# Mutations in a nanobody designed against an Actinomycetota monooxygenase

The target was a monooxygenase from Actinomycetota.

Target sequence: MKLLQVNYGRALAKDDDEQAARLMQSAIKIAGVRGLLWKIWIYDDEERMAGGIYLFDSEENARNWGDEVLEKSLKLHPGISDITKRYSDIDGDLTRITRGPVAAAPE

Starting nanobody, numbered sequentially along the chain: EVQLVESGGGLVQPGGSLTLSCAASGFTFSKALMAWYRQAPGKKRELVAYILADGEPGYMKSVKGRFTISRDNAKNSVYLQMNSLRAEDTAVYYCAAVQSGGGELYWGQGTLVTVSS

Backbone model:
């Protein structure tokens, strides 16, 4: 398993109607991304930041998404800036002790 | 092979109702997110409604309160009940399926809905 953390500047507020519609459509498409087990969508309107925490079944699938698709897709949206990505391994045993969602395996 | 086959489209007057159906095969239907999209002439294909594997529905703002999505896992089918139809609902309606980790969104061939006097 591989974790991908993404953060970026997002000028539009979460409740902007056109952005909300685009984000919903993106969530549907992202649900079908190869090897994605889950994504947690995050934002902070006060700091004008947004992002996601992705869990992938492998580093290959994580990098295929994060390096080849995600940045290009984000740059097409208005008000997106300063995209950062970090790929991390997960300590499965410690995470399970604290009930982190690493046991979910989509089919 | 994944197959999605839509039916139930047709001509209806404003204020009328239609029910669209989508029969699915070639994947584990009960674990898939199912969705309806539509494409009006000259416009991009847009999401209309979705239903999670557990039956939780969601709607775009333009149809909320008028459309109802449902699924029947025993029949491998998803439905869109469209009420209070308007001229702007005229489009080709597409069934779509998303399997978690499956690599792509699957599409049906579409069914035409025309709302006209």

All structures and mutational effects were computed, not measured by experiment.

## Lysine 31 to leucine

Lys31, in the binder's CDR1 loop, formed a salt bridge with target Glu107. With leucine in its place, the binder was predicted to grip the target about as well as before. Leu31 only grazed Glu107, which suggested that the charge pair had contributed little. The starting sequence remained the working design.

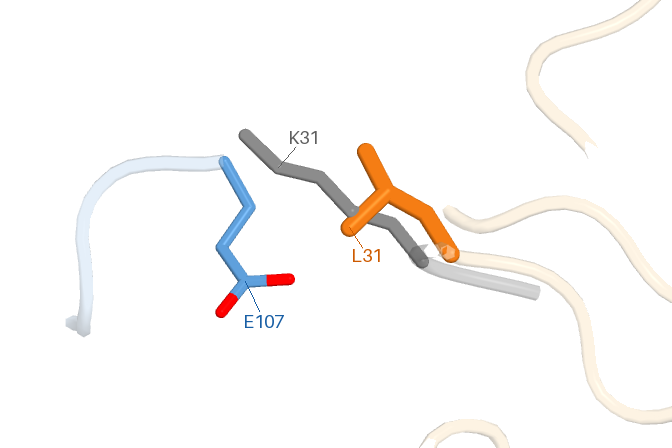
Lysine 31 to leucine beside target Glu107, with the old side chain in gray, the new one in orange and the target in blue. Only one of the repeated predictions is pictured each time, with dashes for its possible hydrogen bonds; the discussion ignores those that don't recur across predictions.

## Glycine 103 to tryptophan

Gly103, in the binder's CDR3, made a backbone-to-backbone hydrogen bond with target Gly32. In silico, tryptophan at this position lowered affinity, and the glycine was kept. The variant could not be placed reliably on the target. A close approach between backbones may have left little room for a side chain.

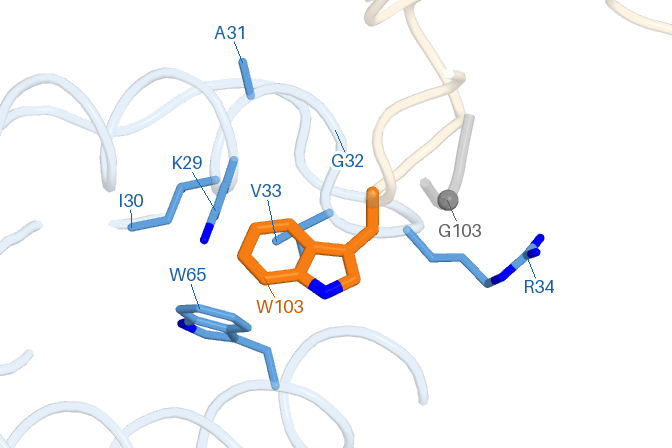
Glycine 103 to tryptophan, with the variant laid onto the earlier pose near target residues Lys29 through Arg34 and Trp65.

## Tyrosine 50 to tryptophan

Tyr50, in the binder's CDR2, lay against Met24 and Ile28 on a target helix. After mutation to tryptophan, the binder showed a predicted gain in affinity, and this variant became the working design. Trp50 touched the same residues, so its larger ring system probably covered their nonpolar side chains more completely.

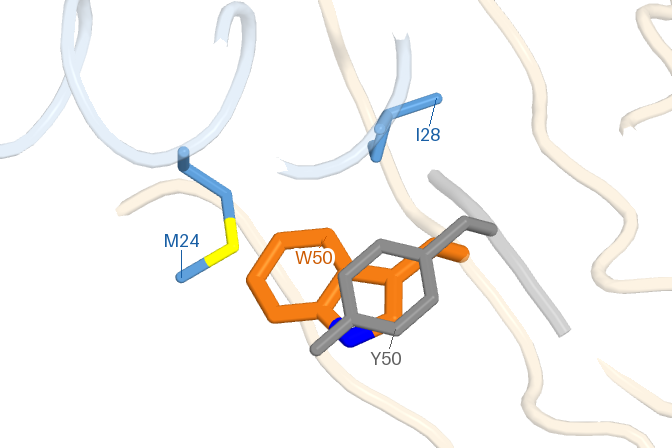
Tyrosine 50 to tryptophan beside target Met24 and Ile28.

## Glycine 103 to proline

Proline replaced binder Gly103, the backbone partner of target Gly32. As long as it was included, the binder was expected to underperform the working design, so it was dropped. Pro103 made no consistent contact with the target. Proline restricts backbone rotation and lacks an amide hydrogen, and either property could have disrupted the pairing.

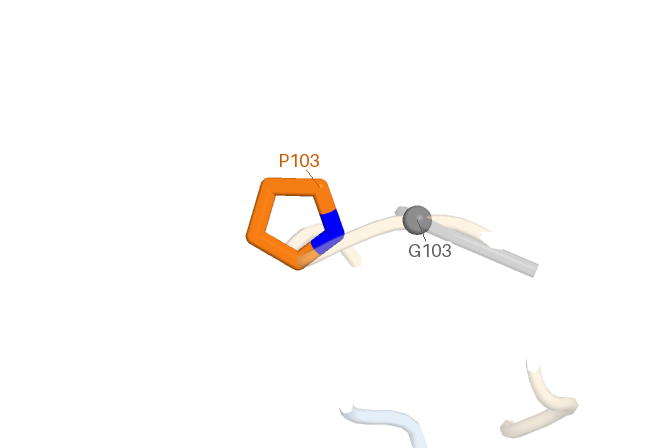
Glycine 103 to proline, with the old binder laid onto the new pose and no target residue near enough to draw.

## Serine 100 to aspartate

Ser100, in the binder's CDR3, lightly touched target Ala31 and Leu36. The variant bearing aspartate was modelled as engaging the target less tightly than the working design and was set aside. Its pose was uncertain, but a charge beside these nonpolar residues may have lost contact with water without gaining a partner.

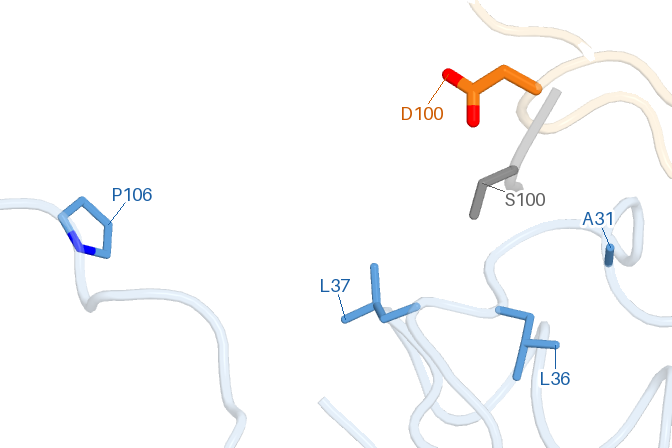
Serine 100 to aspartate near target Ala31, Leu36, Leu37 and Pro106.

## Leucine 105 to proline

Leu105, also in the binder's CDR3, just brushed target Ile28. For proline here, the model indicated impaired binding, and leucine stayed. Pro105 found no lasting target contact. Because the original contact was so light, the constraint on the loop's backbone may have mattered more than the missing side chain.

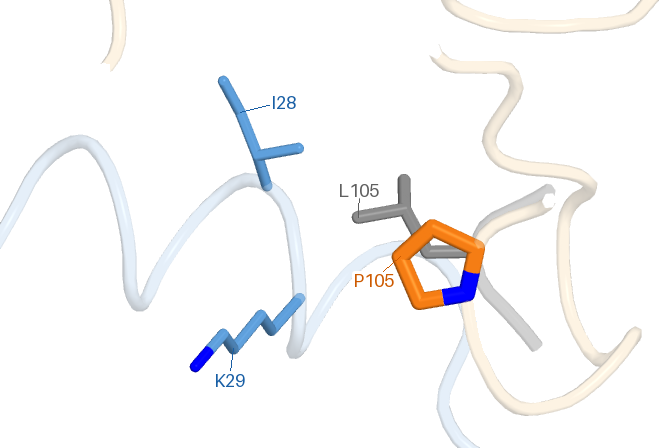
Leucine 105 to proline near target Ile28 and Lys29.

## Tryptophan 50 to methionine

Binder Trp50 covered target Met24 and Ile28. With methionine instead, the predicted grip was far weaker, and tryptophan was retained. No dependable pose emerged. Methionine is nonpolar but slim and flexible, so this patch seemed to need a broad aromatic face as well as hydrophobicity.

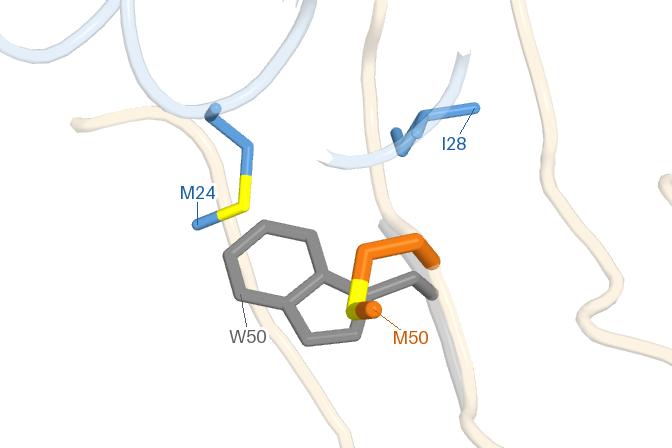
Tryptophan 50 to methionine beside target Met24 and Ile28.

## Glycine 103 to alanine

Alanine added a methyl group at binder Gly103, whose backbone bonded to target Gly32. Computed affinity fell, and the working design was unchanged. The variant's placement was unreliable. A penalty for so small an addition suggested that the loop needed either very close clearance or backbone angles that glycine adopts most easily.

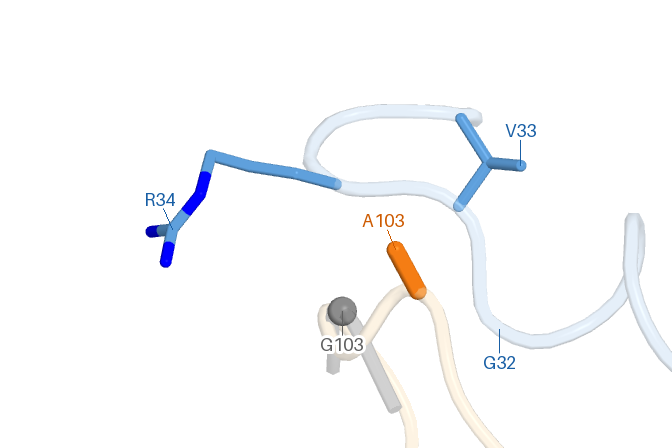
Glycine 103 to alanine near target Gly32, Val33 and Arg34.

## Glycine 103 to serine

Binder Gly103, still paired with target Gly32, was next changed to the small, polar serine. After this mutation, the binder showed a large predicted loss in affinity, and glycine stayed. The model settled on no clear pose. A hydroxyl group able to form hydrogen bonds apparently offered no compensation for losing glycine.

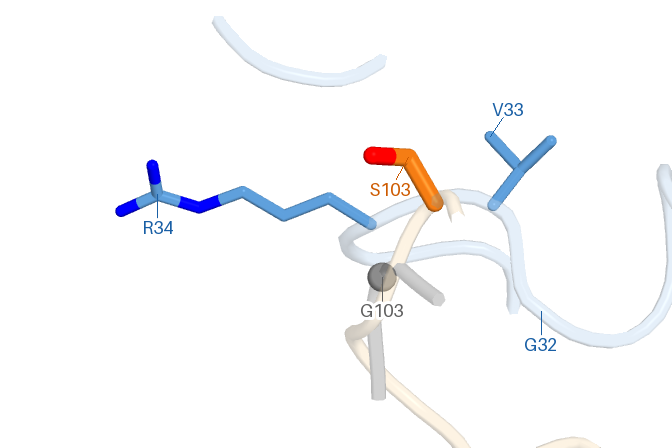
Glycine 103 to serine near target Gly32, Val33 and Arg34.

## Valine 98 to phenylalanine

Val98, in CDR3 of the working design, rested against target Ile28 and Ala31. Provided it carried phenylalanine here, the binder was expected to fall far short of the working design, and the mutation was discarded. Its contacts could not be assigned with confidence. The ring was plausibly too large for the space beside the helix.

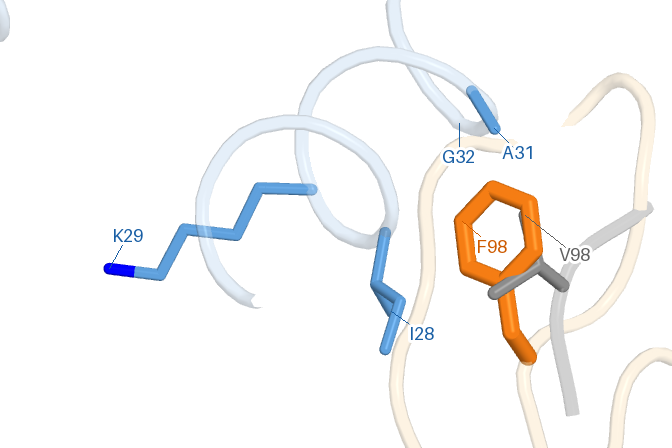
Valine 98 to phenylalanine near target Ile28, Lys29, Ala31 and Gly32.

## Valine 98 to leucine

Leucine was a more modest enlargement of binder Val98, which touched target Ile28 and Ala31. The binder bearing it was predicted to engage the target much less tightly, so valine remained. The pose was again uncertain. Valine branches at its beta carbon and leucine one carbon farther out, so shape may have mattered alongside size.

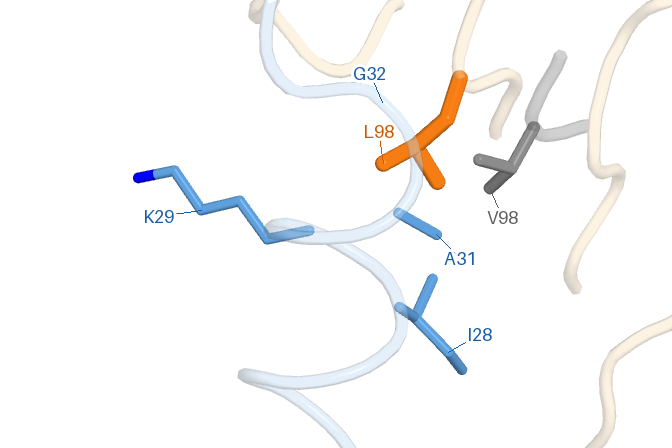
Valine 98 to leucine near target Ile28, Lys29, Ala31 and Gly32.

## Glycine 103 to isoleucine

Isoleucine put a branched side chain where binder Gly103 met the backbone of target Gly32. The model reported severely impaired binding, and the variant was rejected. It had no well-defined pose. Beta branching limits backbone freedom, which probably conflicted with the loop shape that glycine allowed.

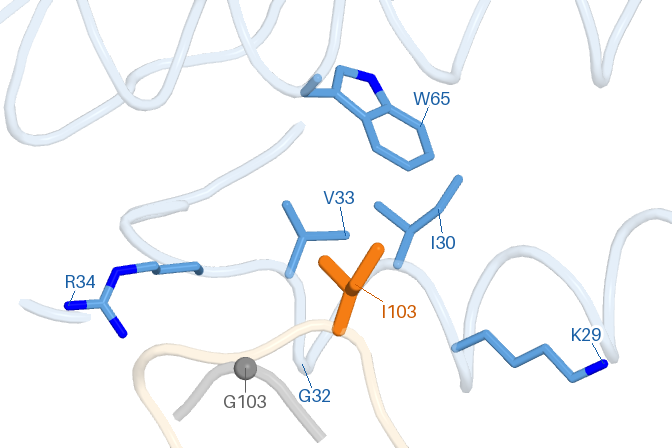
Glycine 103 to isoleucine, with the variant laid onto the earlier pose near target Lys29, Ile30, Gly32, Val33, Arg34 and Trp65.

## Leucine 105 to tyrosine

Binder Leu105 made only glancing contact with target Ile28. With tyrosine there, the binder was predicted to grip the target better, and Tyr105 joined Trp50 in the working design.

Tyr105 lay against target Lys29 and Gly32 and hydrogen-bonded to the backbone of Lys29 and Val33. The target helix ends here, and helix ends tend to expose backbone groups that a hydroxyl can satisfy. Binder Gly101 also gained a backbone hydrogen bond with target Gly35, and binder Glu104 a salt bridge with target Arg34. The tyrosine may therefore have anchored the whole loop.

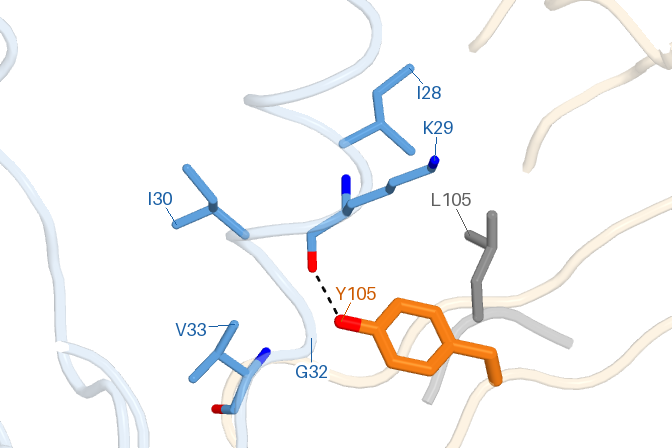
Leucine 105 to tyrosine near target Ile28, Lys29, Ile30, Gly32 and Val33.

## Glycine 103 to glutamate

In the new working design, binder Gly103 still bonded to target Gly32. In silico, glutamate here lowered affinity sharply, and it was not adopted.

Glu103 only skimmed Gly32. Binder Gly101 lost its backbone bonds to target Ala31 and Gly35, and binder Tyr105 lost its bond to target Lys29, although binder Lys61 gained packing against target Asp17. The mutation appeared to unseat much of CDR3.

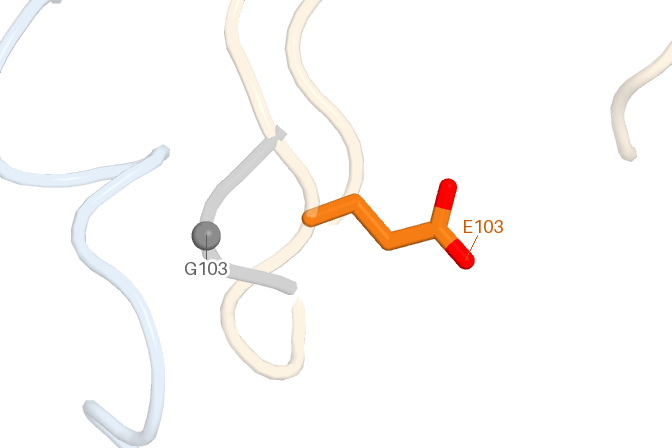
Glycine 103 to glutamate, with the old binder laid onto the new pose and no target residue near enough to draw.

## Tyrosine 105 to glutamine

Binder Tyr105 pressed against target Lys29 and Gly32 and bonded to the backbone of Lys29 and Val33. After mutation to glutamine, the binder showed a computed loss in affinity, so tyrosine was kept.

Gln105 scarcely reached target Ile28 and Lys29. Binder Glu104 lost its salt bridge to target Arg34, while binder Lys31 gained packing against target Glu107. A flexible polar side chain seemed unable to replace a hydroxyl held on a rigid ring.

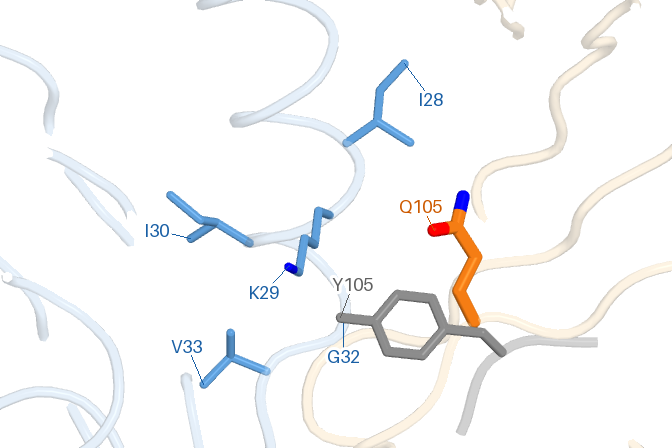
Tyrosine 105 to glutamine near target Ile28, Lys29, Ile30, Gly32 and Val33.

## Tyrosine 105 to histidine

Histidine placed a smaller ring where binder Tyr105 contacted target Lys29, Gly32 and Val33. As long as it was present, the binder was expected to trail the working design, which stayed unchanged.

His105 kept the packing and hydrogen bond with Lys29 alone, probably because its reach was shorter. Binder Met60, Gly101 and Glu104 lost their respective interactions with target Met24, Ala31 and Arg34, though binder Lys31 again settled against target Glu107.

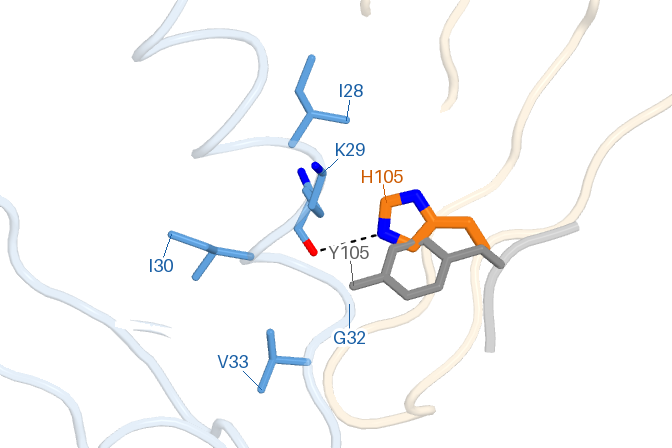
Tyrosine 105 to histidine near target Ile28, Lys29, Ile30, Gly32 and Val33.

## Tyrosine 105 to isoleucine

Isoleucine removed the ring and hydroxyl with which binder Tyr105 met target Lys29, Gly32 and Val33. The variant bearing it was predicted to bind less tightly and was not carried forward.

Ile105 still leaned on Lys29 but made no hydrogen bond to the target. Binder Gly101 lost its bonds to target Ala31 and Gly35, and binder Glu104 its bridge to target Arg34. Nonpolar packing alone appeared insufficient to hold the loop.

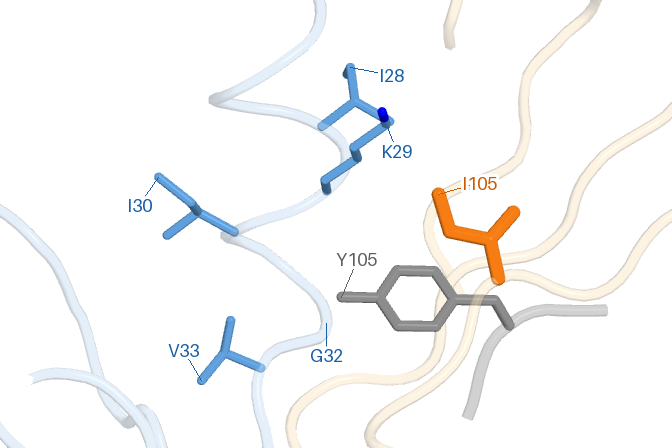
Tyrosine 105 to isoleucine near target Ile28, Lys29, Ile30, Gly32 and Val33.

## Valine 98 to isoleucine

At this stage, binder Val98 sat against target Ala31. For isoleucine, the model gave essentially unaltered binding, and valine was retained. Ile98 reached target Ile28 as well as Ala31, without evident benefit. Isoleucine shares valine's beta branch, which may explain why it was tolerated when leucine and phenylalanine, tested before Tyr105 was added, were not.

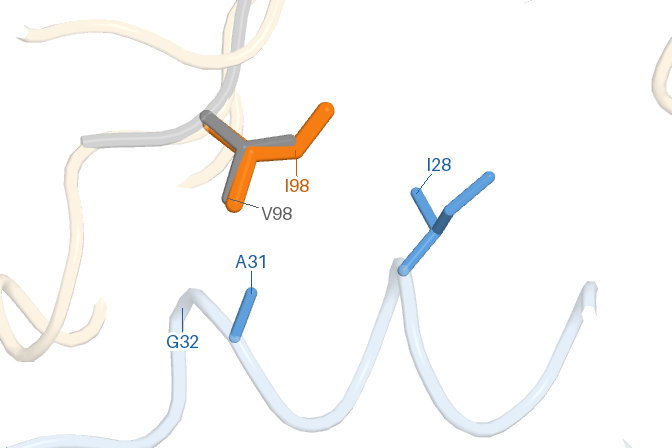
Valine 98 to isoleucine near target Ile28, Ala31 and Gly32.

## Serine 100 to tyrosine

Binder Ser100 now made only faint contact with target Ala31. With tyrosine in its place, the predicted grip improved, and the variant became the working design. Tyr100 packed against Ala31. Its ring probably covered a small nonpolar surface that neither serine nor aspartate was suited to bury.

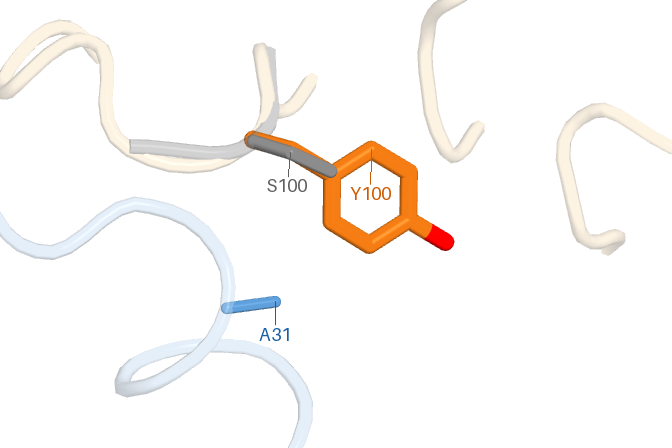
Serine 100 to tyrosine beside target Ala31.

## The design with Trp50, Tyr100 and Tyr105

The best variant combined tyrosine 50 to tryptophan, serine 100 to tyrosine and leucine 105 to tyrosine. It was predicted to bind far better than the starting nanobody, and its interface was modelled with confidence.

Final sequence: EVQLVESGGGLVQPGGSLTLSCAASGFTFSKALMAWYRQAPGKKRELVAWILADGEPGYMKSVKGRFTISRDNAKNSVYLQMNSLRAEDTAVYYCAAVQYGGGEYYWGQGTLVTVSS

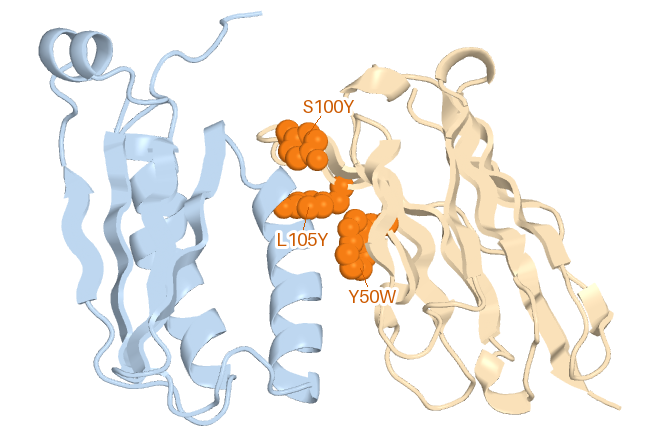
The whole final complex, with the target in pale blue, the binder in pale orange and binder Trp50, Tyr100 and Tyr105 as orange spheres.

## What the predictions favored

Along the target helix, the predictions favored nonpolar cover for Met24 and Ile28, with tryptophan at binder position 50 preferred to tyrosine and strongly preferred to methionine. Binder Leu33, Leu47 and Met60 completed this patch, and binder Lys61 paired with target Asp17, but these positions were not varied. The charge at binder position 31 appeared dispensable.

Around the end of the helix, the predictions favored a compact, beta-branched residue at binder position 98 and tyrosine at 100, both against target Ala31. Tyrosine was also preferred at binder position 105, where it combined packing with hydrogen bonds to the target backbone. Binder Gly101 and Gly103 paired directly with that backbone, and every replacement tried for Gly103 lowered predicted binding, whatever its size or polarity.

The binder changes to avoid, on these predictions, were a side chain at 103, methionine at 50, leucine or phenylalanine at 98, aspartate at 100, and proline or the loss of tyrosine's ring and hydroxyl at 105.